Student: The target is a cysteine desulfurase from Lapidilactobacillus.

Target sequence: MAKDEVKVLGDERVFKISSKIKKYALLDVGFVKSNRGRFQLERPLNGETPYGASYKLKVTIGEDLDTLKMAVTDPSGLKAVNIFKDEKNVSVVEQFNFQIENLVERDILVVAPA

Starting minibinder sequence: MSEKEKEEMVEEGRRMTRRILKRAKTEQERYIVLWPYSDLVDLAGMDVSKKEILKKLNQLRELYKRYMGNEPLNN

Backbone model:
């Protein structure tokens, strides 16, 4: 798989860095630039309650905007999970898709196949 | 906190992460397990409290226990 592409566990889509990507858009949506220059985003995927533990979306884009890594993790942030296989996760999947749509709208990612 | 103290915390994190990586099986798993160490290094390069750095080190200690059990960190 190309270094600017990623699949999330249980998702058939391929996510790719947009050719229109800009550093200011990364910062605007909440990516934080690390000391090593990578842009990192961590978002809770709140299901039905914001008070409970939530799965997390993690996204990393390399300093040169050419490397993409992404995972959905358990609430600890330490284990990849397949949110798509459990029917109780419908809200979490909706939140994941909302986050993806926001990143697409901001010209950070593109999705194939849609 | 002193720079030596920060260096010791980062070195502990590095050794733990090295061992965890030997047991991580997939690229996604490796991505996730590197994250706490990456955060630890970033915080150590900032003017932040010892509590904030220790919070990340403890997260990494929890991850180490998950992969390595109670094995001591001696090499």
């Amino acid at each position: 798989m190309a270094k600017d592409e990623v699949k999330v566990l249980g998702d058939e889509r391929v996510f790719k860095i947009s050719s229109k990507i800009k550093k200011y858009a990364l910062l605007d949506v909440g990516f934080v630039k690390s000391n090593r220059g990578r842009f990192q985003l961590e978002r809770p995927l709140n299901g039905e309650t914001p008070y409970g533990a939530s799965y997390k979306l993690k996204v990393t884009i390399g300093e040169d905007l050419d490397t993409l890594k992404m995972a959905v993790t358990d609430p600890s942030g330490l284990k990849a999970v397949n949110i798509f296989k459990d029917e109780k996760n419908v809200s979490v999947v909706e939140q994941f898709n909302f986050q993806i749509e926001n990143l697409v709208e901001r010209d950070i990612l593109v999705v194939a196949p849609a | 906190m002193s720079e030596k103290e920060k260096e010791e915390m980062v070195e502990e994190g590095r050794r733990m992460t090295r061992r965890i990586l030997k047991r991580a099986k997939t690229e996604q798993e490796r991505y996730i397990v590197l994250w706490p160490y990456s955060d630890l290094v970033d915080l150590a390069g900032m003017d932040v409290s010892k509590k904030e750095i220790l919070k990340k080190l403890n997260q990494l200690r929890e991850l180490y226990k998950r992969y390595m059990g109670n094995e001591p960190l001696n090499n």

Tutor: All the structures and outcomes we discuss are computed, and none is measured.

Student: What happens in the trial of Q59K?

Tutor: The binder's Gln59, on helix 3, rests against target Leu78. The mutation is predicted to be tolerated, with no clear gain, so the parent sequence, our running best, stays. Lysine hydrogen-bonds to the backbone of target Ser76 but approaches the like-charged target Lys56, and these effects may cancel.

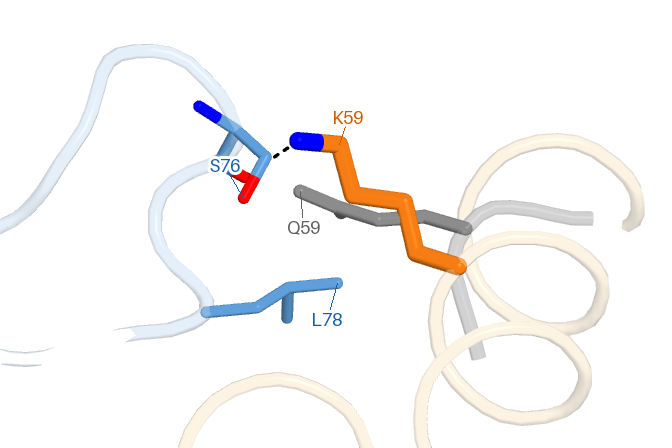
Q59K beside target Ser76 and Leu78, with the old side chain gray, the new one orange and target residues blue. Only one of the repeated predictions is pictured each time, with dashes for its possible hydrogen bonds; the discussion ignores those that don't recur across predictions.

Student: What about Q28A with D42S?

Tutor: On binder helix 2, Gln28 touches target Leu9 and Ala71, while Asp42 hydrogen-bonds to the backbone of target Asn35. The pair underperforms in silico and is dropped. No reliable pose emerges. Shorter side chains may fail to reach those partners, but neither mutation can be blamed individually.

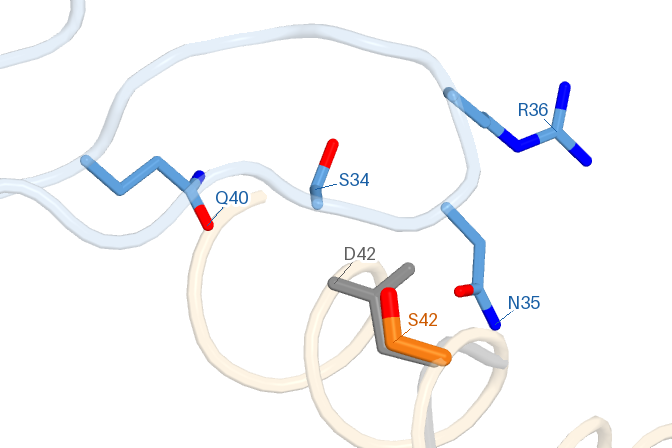
D42S laid onto the earlier pose, near target Ser34, Asn35, Arg36 and Gln40.

Student: And S38D?

Tutor: Binder Ser38, on helix 2, hydrogen-bonds to target Arg38. The change is predicted to improve binding and enters the parent sequence. Aspartate forms salt bridges with target Arg36 and Arg38, so a negative charge probably suits this positive patch better than a neutral hydroxyl.

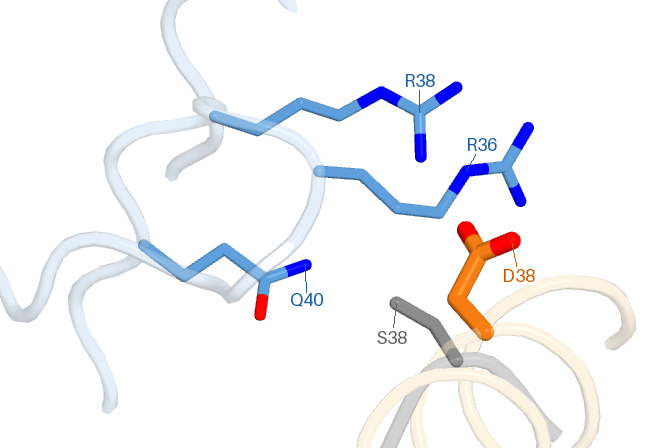
S38D with target Arg36, Arg38 and Gln40.

Student: How does Y31H fare?

Tutor: Tyr31, on binder helix 2, lies across target Lys58, Thr60, Lys69, Met70 and Ala71, hydrogen-bonding to the threonine's side chain and backbone. The variant is expected to be a weaker binder and is set aside. Histidine keeps most contacts but loses Ala71 and the backbone bond, while contacts elsewhere shift. Its smaller ring may cover these strands less well.

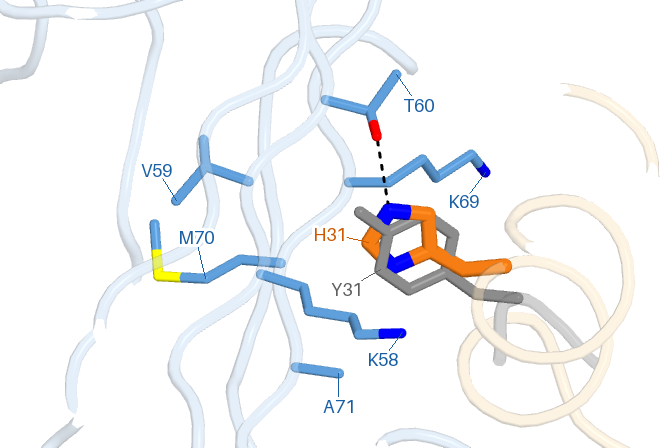
Y31H against target Lys58, Thr60, Lys69, Met70 and Ala71.

Student: What do Y31E and D42E do together?

Tutor: Binder Tyr31 covers those strands, and binder Asp42 makes a backbone hydrogen bond with target Asn35. The combination is predicted to be severely damaging and is discarded. Its placement is uncertain. Putting a charge where the ring packed could be costly, though the longer acid at position 42 may contribute.

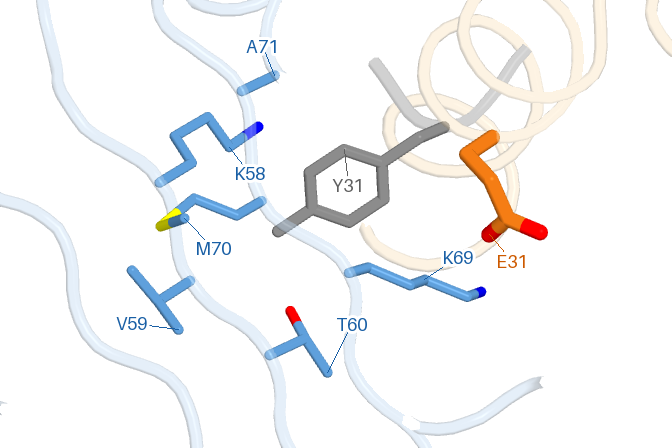
Y31E near target Lys58, Thr60, Lys69 and Met70.

Student: And Q28I with I32K?

Tutor: Binder Gln28 now hydrogen-bonds to the target backbone at Lys7 and Met70. Ile32, a helical turn along, touches target Ala71, Thr73, Leu78 and Lys79. This variant underperforms badly in silico, so the parent sequence stands. With no dependable pose, I can only suspect lost hydrogen bonds and a charge forced against a largely nonpolar patch.

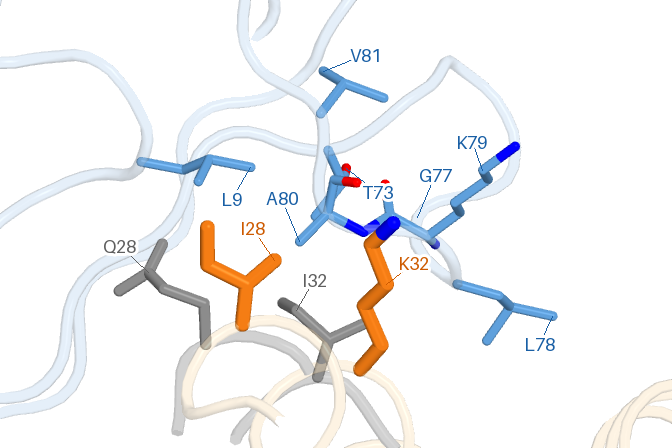
Q28I and I32K laid onto the earlier pose, near target Leu9, Thr73, Leu78 and Lys79.

Student: What comes of Y31D plus W35N?

Tutor: Binder Tyr31 sits over target Thr60 and its neighbors, and Trp35, also on helix 2, leans on target Gln40 and Lys58. The pair is predicted to destabilize the complex greatly and is not kept. The binder cannot be placed with confidence; removing both rings plausibly sacrifices too much packing.

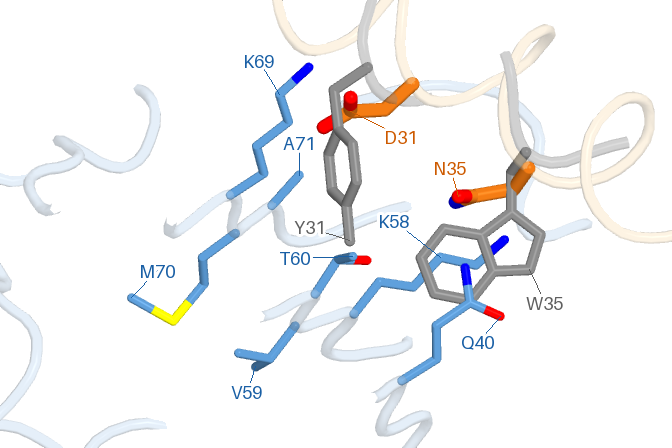
Y31D and W35N laid onto the earlier pose, near target Gln40, Lys58, Thr60 and Met70.

Student: How about W35D with M46K?

Tutor: Binder Trp35 contacts target Gln40 and Lys58, while Met46, in a binder loop, grazes target Asn35. Together the mutations are predicted to be advantageous, and both are carried forward. Asp35 hydrogen-bonds to Gln40 and forms a salt bridge with Lys58, and Lys46 settles against Asn35. New salt bridges also join binder Glu27 to target Lys69 and binder Asp39 to target Arg38. Charge pairing probably helps, though this trial cannot divide the credit.

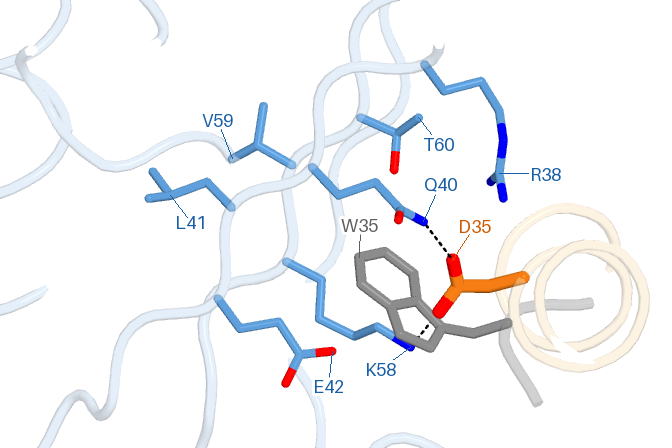
W35D among target Arg38, Gln40, Lys58 and Thr60.

Student: What does P36V do?

Tutor: Pro36, within binder helix 2, has no consistent target contact. The variant outperforms in silico and becomes the parent sequence. Valine only brushes target Leu78. Binder Asp42 gains a bond to the backbone of target Asn35, but it and Asp39 lose salt bridges to target Arg38. The contacts hardly explain the gain; perhaps replacing proline steadies the helix.

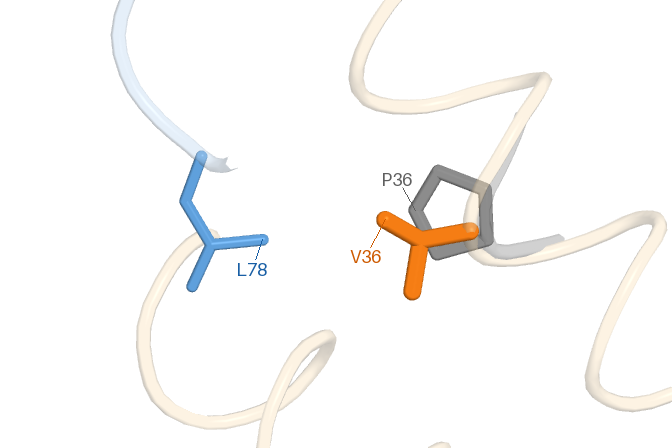
P36V beside target Leu78.

Student: And D42L?

Tutor: Binder Asp42 lies against target Asn35 and bonds to its backbone. Leucine is predicted to impair binding sharply and is rejected. It merely skims target Ser34 and Asn35, and binder Asp38 loses its salt bridge to target Arg36. A hydrocarbon side chain seems poorly matched to this polar, positive stretch.

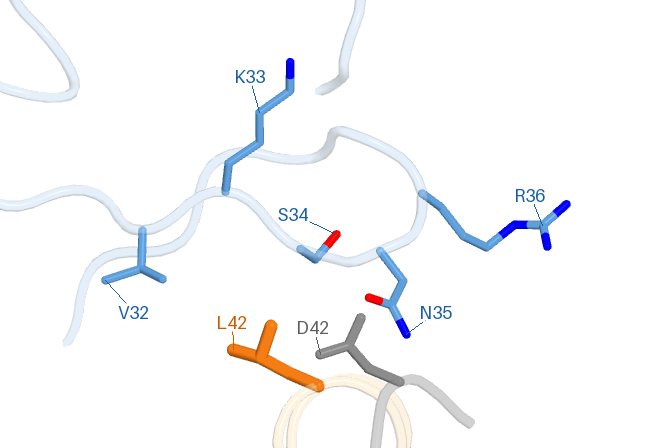
D42L near target Ser34, Asn35 and Arg36.

Student: What about Y31Q with D35H?

Tutor: Binder Tyr31 spans the strands, now bonding to the backbone of target Val59 as well as Thr60, and binder Asp35 pairs with target Gln40 and Lys58. A much weaker binder is expected, so neither mutation stays. Gln31 hydrogen-bonds to Thr60 and the nearby target backbone, while His35 keeps the Gln40 bond without the Lys58 salt bridge. Hydrogen bonds apparently cannot make up for losing the ring and the charge together.

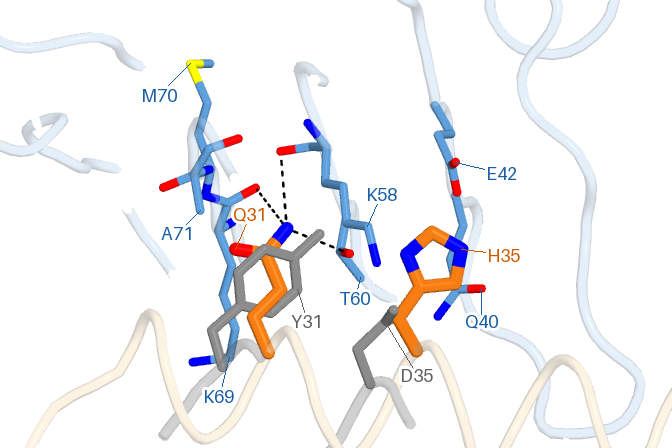
Y31Q and D35H with target Gln40, Lys58, Thr60, Lys69 and Met70.

Student: And Y31T alone?

Tutor: Binder Tyr31 starts with the same packing and hydrogen bonds. Threonine is predicted to be highly damaging, and tyrosine remains. Thr31 reaches target Lys69, Met70 and Ala71 but loses Lys58, Val59 and Thr60. Despite new contacts from binder Leu34 and Tyr37, it is probably too short to bridge both strands.

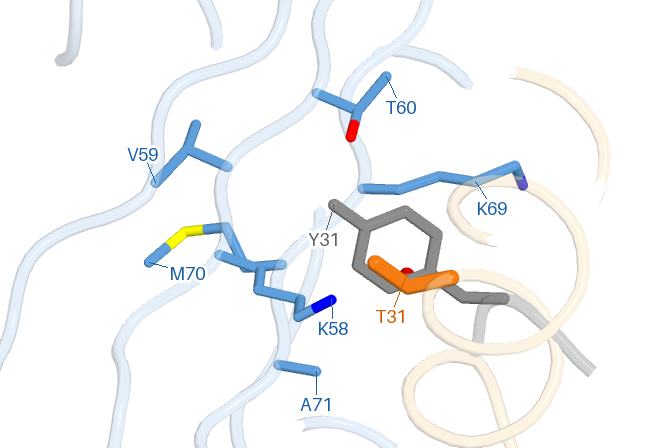
Y31T against target Lys58, Val59, Thr60, Lys69, Met70 and Ala71.

Student: How does Q59V compare?

Tutor: Binder Gln59 touches target Leu78. Valine underperforms in silico and is left behind. It still meets Leu78, but binder Arg66 and Asp42 lose their bonds to the target backbone at Leu78 and Asn35, respectively. Since lysine is tolerated here, a long, flexible side chain with a polar tip may fit better than a short, branched one.

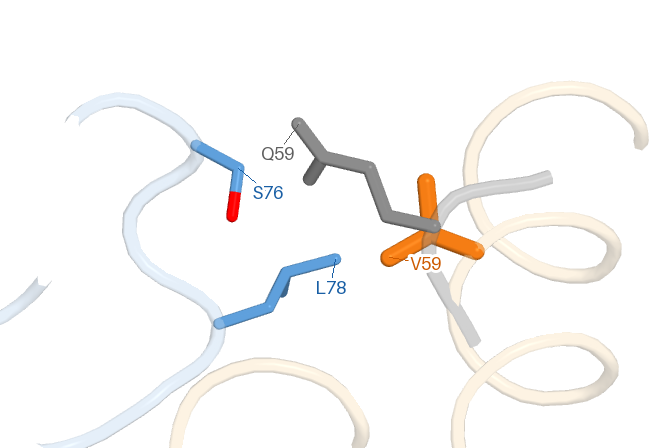
Q59V beside target Ser76 and Leu78.

Student: What happens with I32D?

Tutor: Binder Ile32 nestles against target Thr73, Leu78, Lys79 and Ala80. The mutation is predicted to destabilize the complex and is not adopted. The binder takes a different pose, with Asp32 touching target Asn35 and bonding to its backbone. That suggests the original patch accommodates a carboxylate poorly.

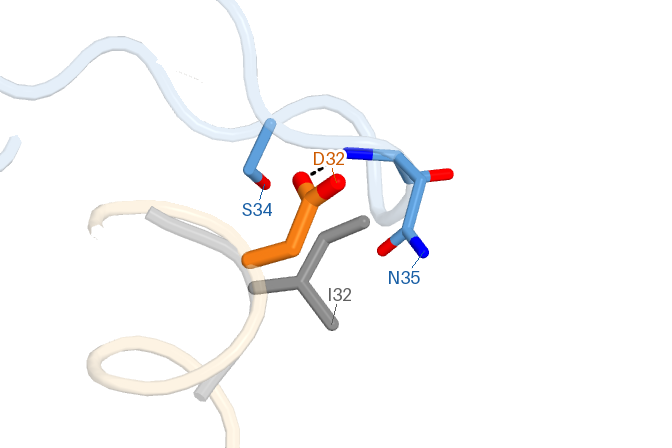
I32D near target Ser34 and Asn35, with the old binder laid onto the new pose.

Student: And E62S?

Tutor: Glu62, on binder helix 3, also rests on target Leu78. Predicted binding is essentially unchanged, and the parent sequence keeps glutamate. Serine makes no lasting target contact, which implies that this bit of packing contributes little.

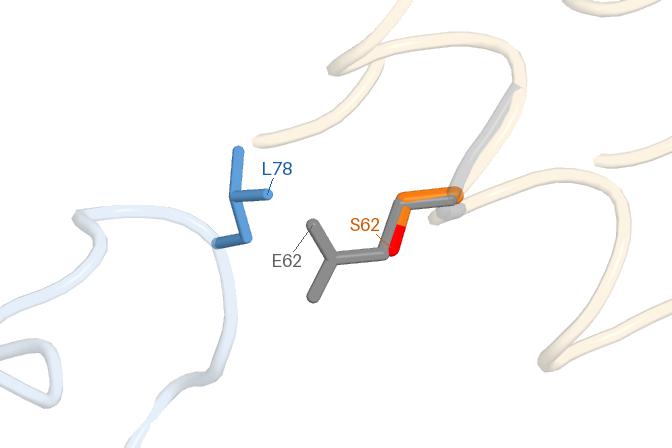
E62S beside target Leu78.

Student: What about Y31M with Q59M?

Tutor: Binder Tyr31 covers the strands and bonds to target Val59 and Thr60, while binder Gln59 meets target Leu78. The pair is predicted to impair binding greatly and is dropped. Met59 retains Leu78. Met31 touches target Lys58, Lys69 and Met70 without hydrogen bonds, and binder Asp35 trades its Lys58 salt bridge for a bond to Thr60. Earlier single mutations make losing tyrosine a likely cause, though both changes may matter.

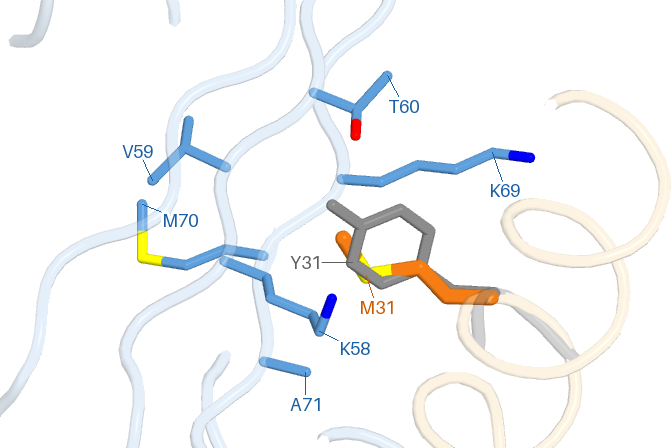
Y31M against target Lys58, Thr60, Lys69 and Met70.

Student: And Y31R with D38Y?

Tutor: Binder Tyr31 packs against target residues including Lys58 and Lys69, and binder Asp38 forms salt bridges with target Arg36 and Arg38. In silico the variant underperforms by a wide margin and goes no further. No trustworthy pose results. Adding a positive charge near lysines while removing an acid near arginines plausibly spoils the charge match.

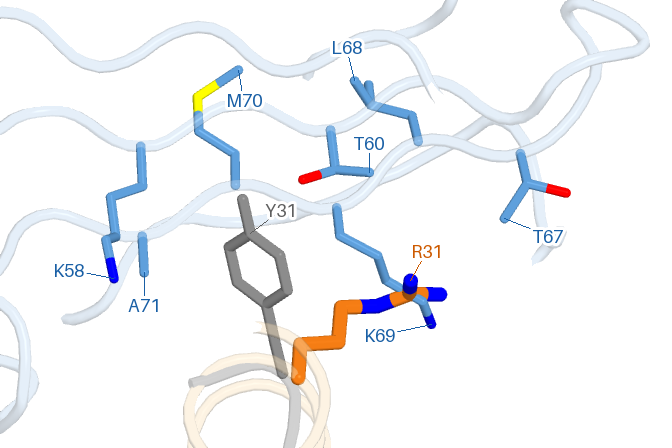
Y31R laid onto the earlier pose, near target Lys58, Thr60, Lys69 and Met70.

Student: What do Q28L and L63W bring?

Tutor: Binder Gln28 bonds to the backbone of target Lys7 and touches target Ala71. Leu63, on binder helix 3, contacts target Leu78. This is expected to be a far weaker binder, so the parent sequence holds. The binding geometry is unresolved. Leucine's side chain cannot hydrogen-bond and tryptophan may crowd Leu78, so either could be responsible.

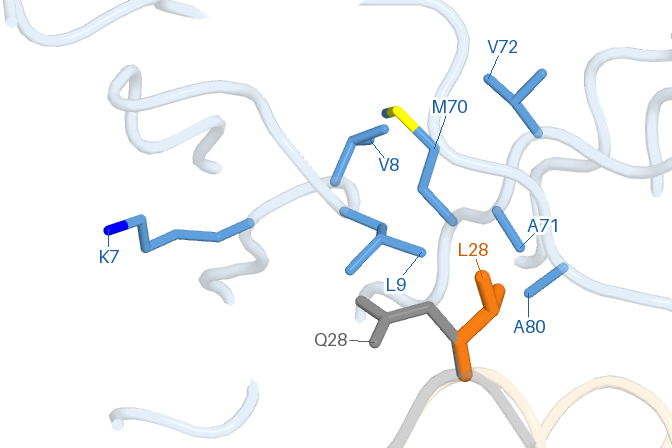
Q28L laid onto the earlier pose, near target Lys7, Val8, Leu9 and Ala71.

Student: And K46M?

Tutor: Binder Lys46 makes only glancing contact with target Asn35. Restoring methionine is predicted to stabilize the complex, and the change is kept. Met46 packs against Asn35, although binder Asp42 loses its bond to that residue's backbone. Binder Asp38 gains a backbone hydrogen bond with target Arg36, and binder Asp39 engages target Arg38 and Gln40. Methionine may help seat this acidic stretch. In hindsight, W35D probably drove the gain it shared with M46K.

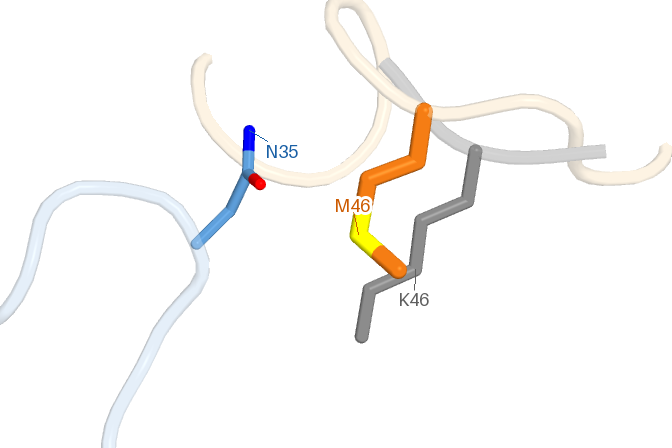
K46M beside target Asn35.

Student: Which design is best overall?

Tutor: The one carrying W35D, P36V and S38D. It far outperforms the starting design in silico, and its interface is predicted with confidence.

Final sequence: MSEKEKEEMVEEGRRMTRRILKRAKTEQERYIVLDVYDDLVDLAGMDVSKKEILKKLNQLRELYKRYMGNEPLNN

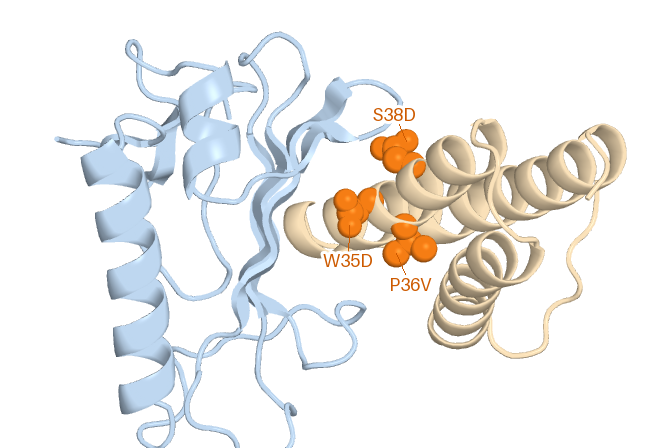
The final complex, with the target pale blue, the binder pale orange and side chains that differ from the start as orange spheres.

Student: So what does this target want from a binder?

Tutor: The predictions favor an interface built on binder helix 2. Tyr31 supplies a ring across the target's strands and hydrogen bonds to target Thr60, and every replacement tried underperforms. Position 32 suits a hydrophobic side chain, facing target Thr73 and Leu78 through Ala80. Gln28 reaches the target backbone and seems worth keeping, though it changes only in paired trials.

Farther along the binder, the models favor aspartates at 35, 38 and 42, which join Asp39 opposite target Arg36, Arg38, Gln40 and Lys58. They prefer valine to proline at binder position 36, and methionine to lysine at 46. Helix 3 gathers around target Leu78, with Leu63 packing against it, a long polar side chain preferred at 59, and room for serine at 62.

The predictions argue against shrinking binder Tyr31, putting a charge at 32, making 42 hydrophobic or placing a short, branched residue at 59.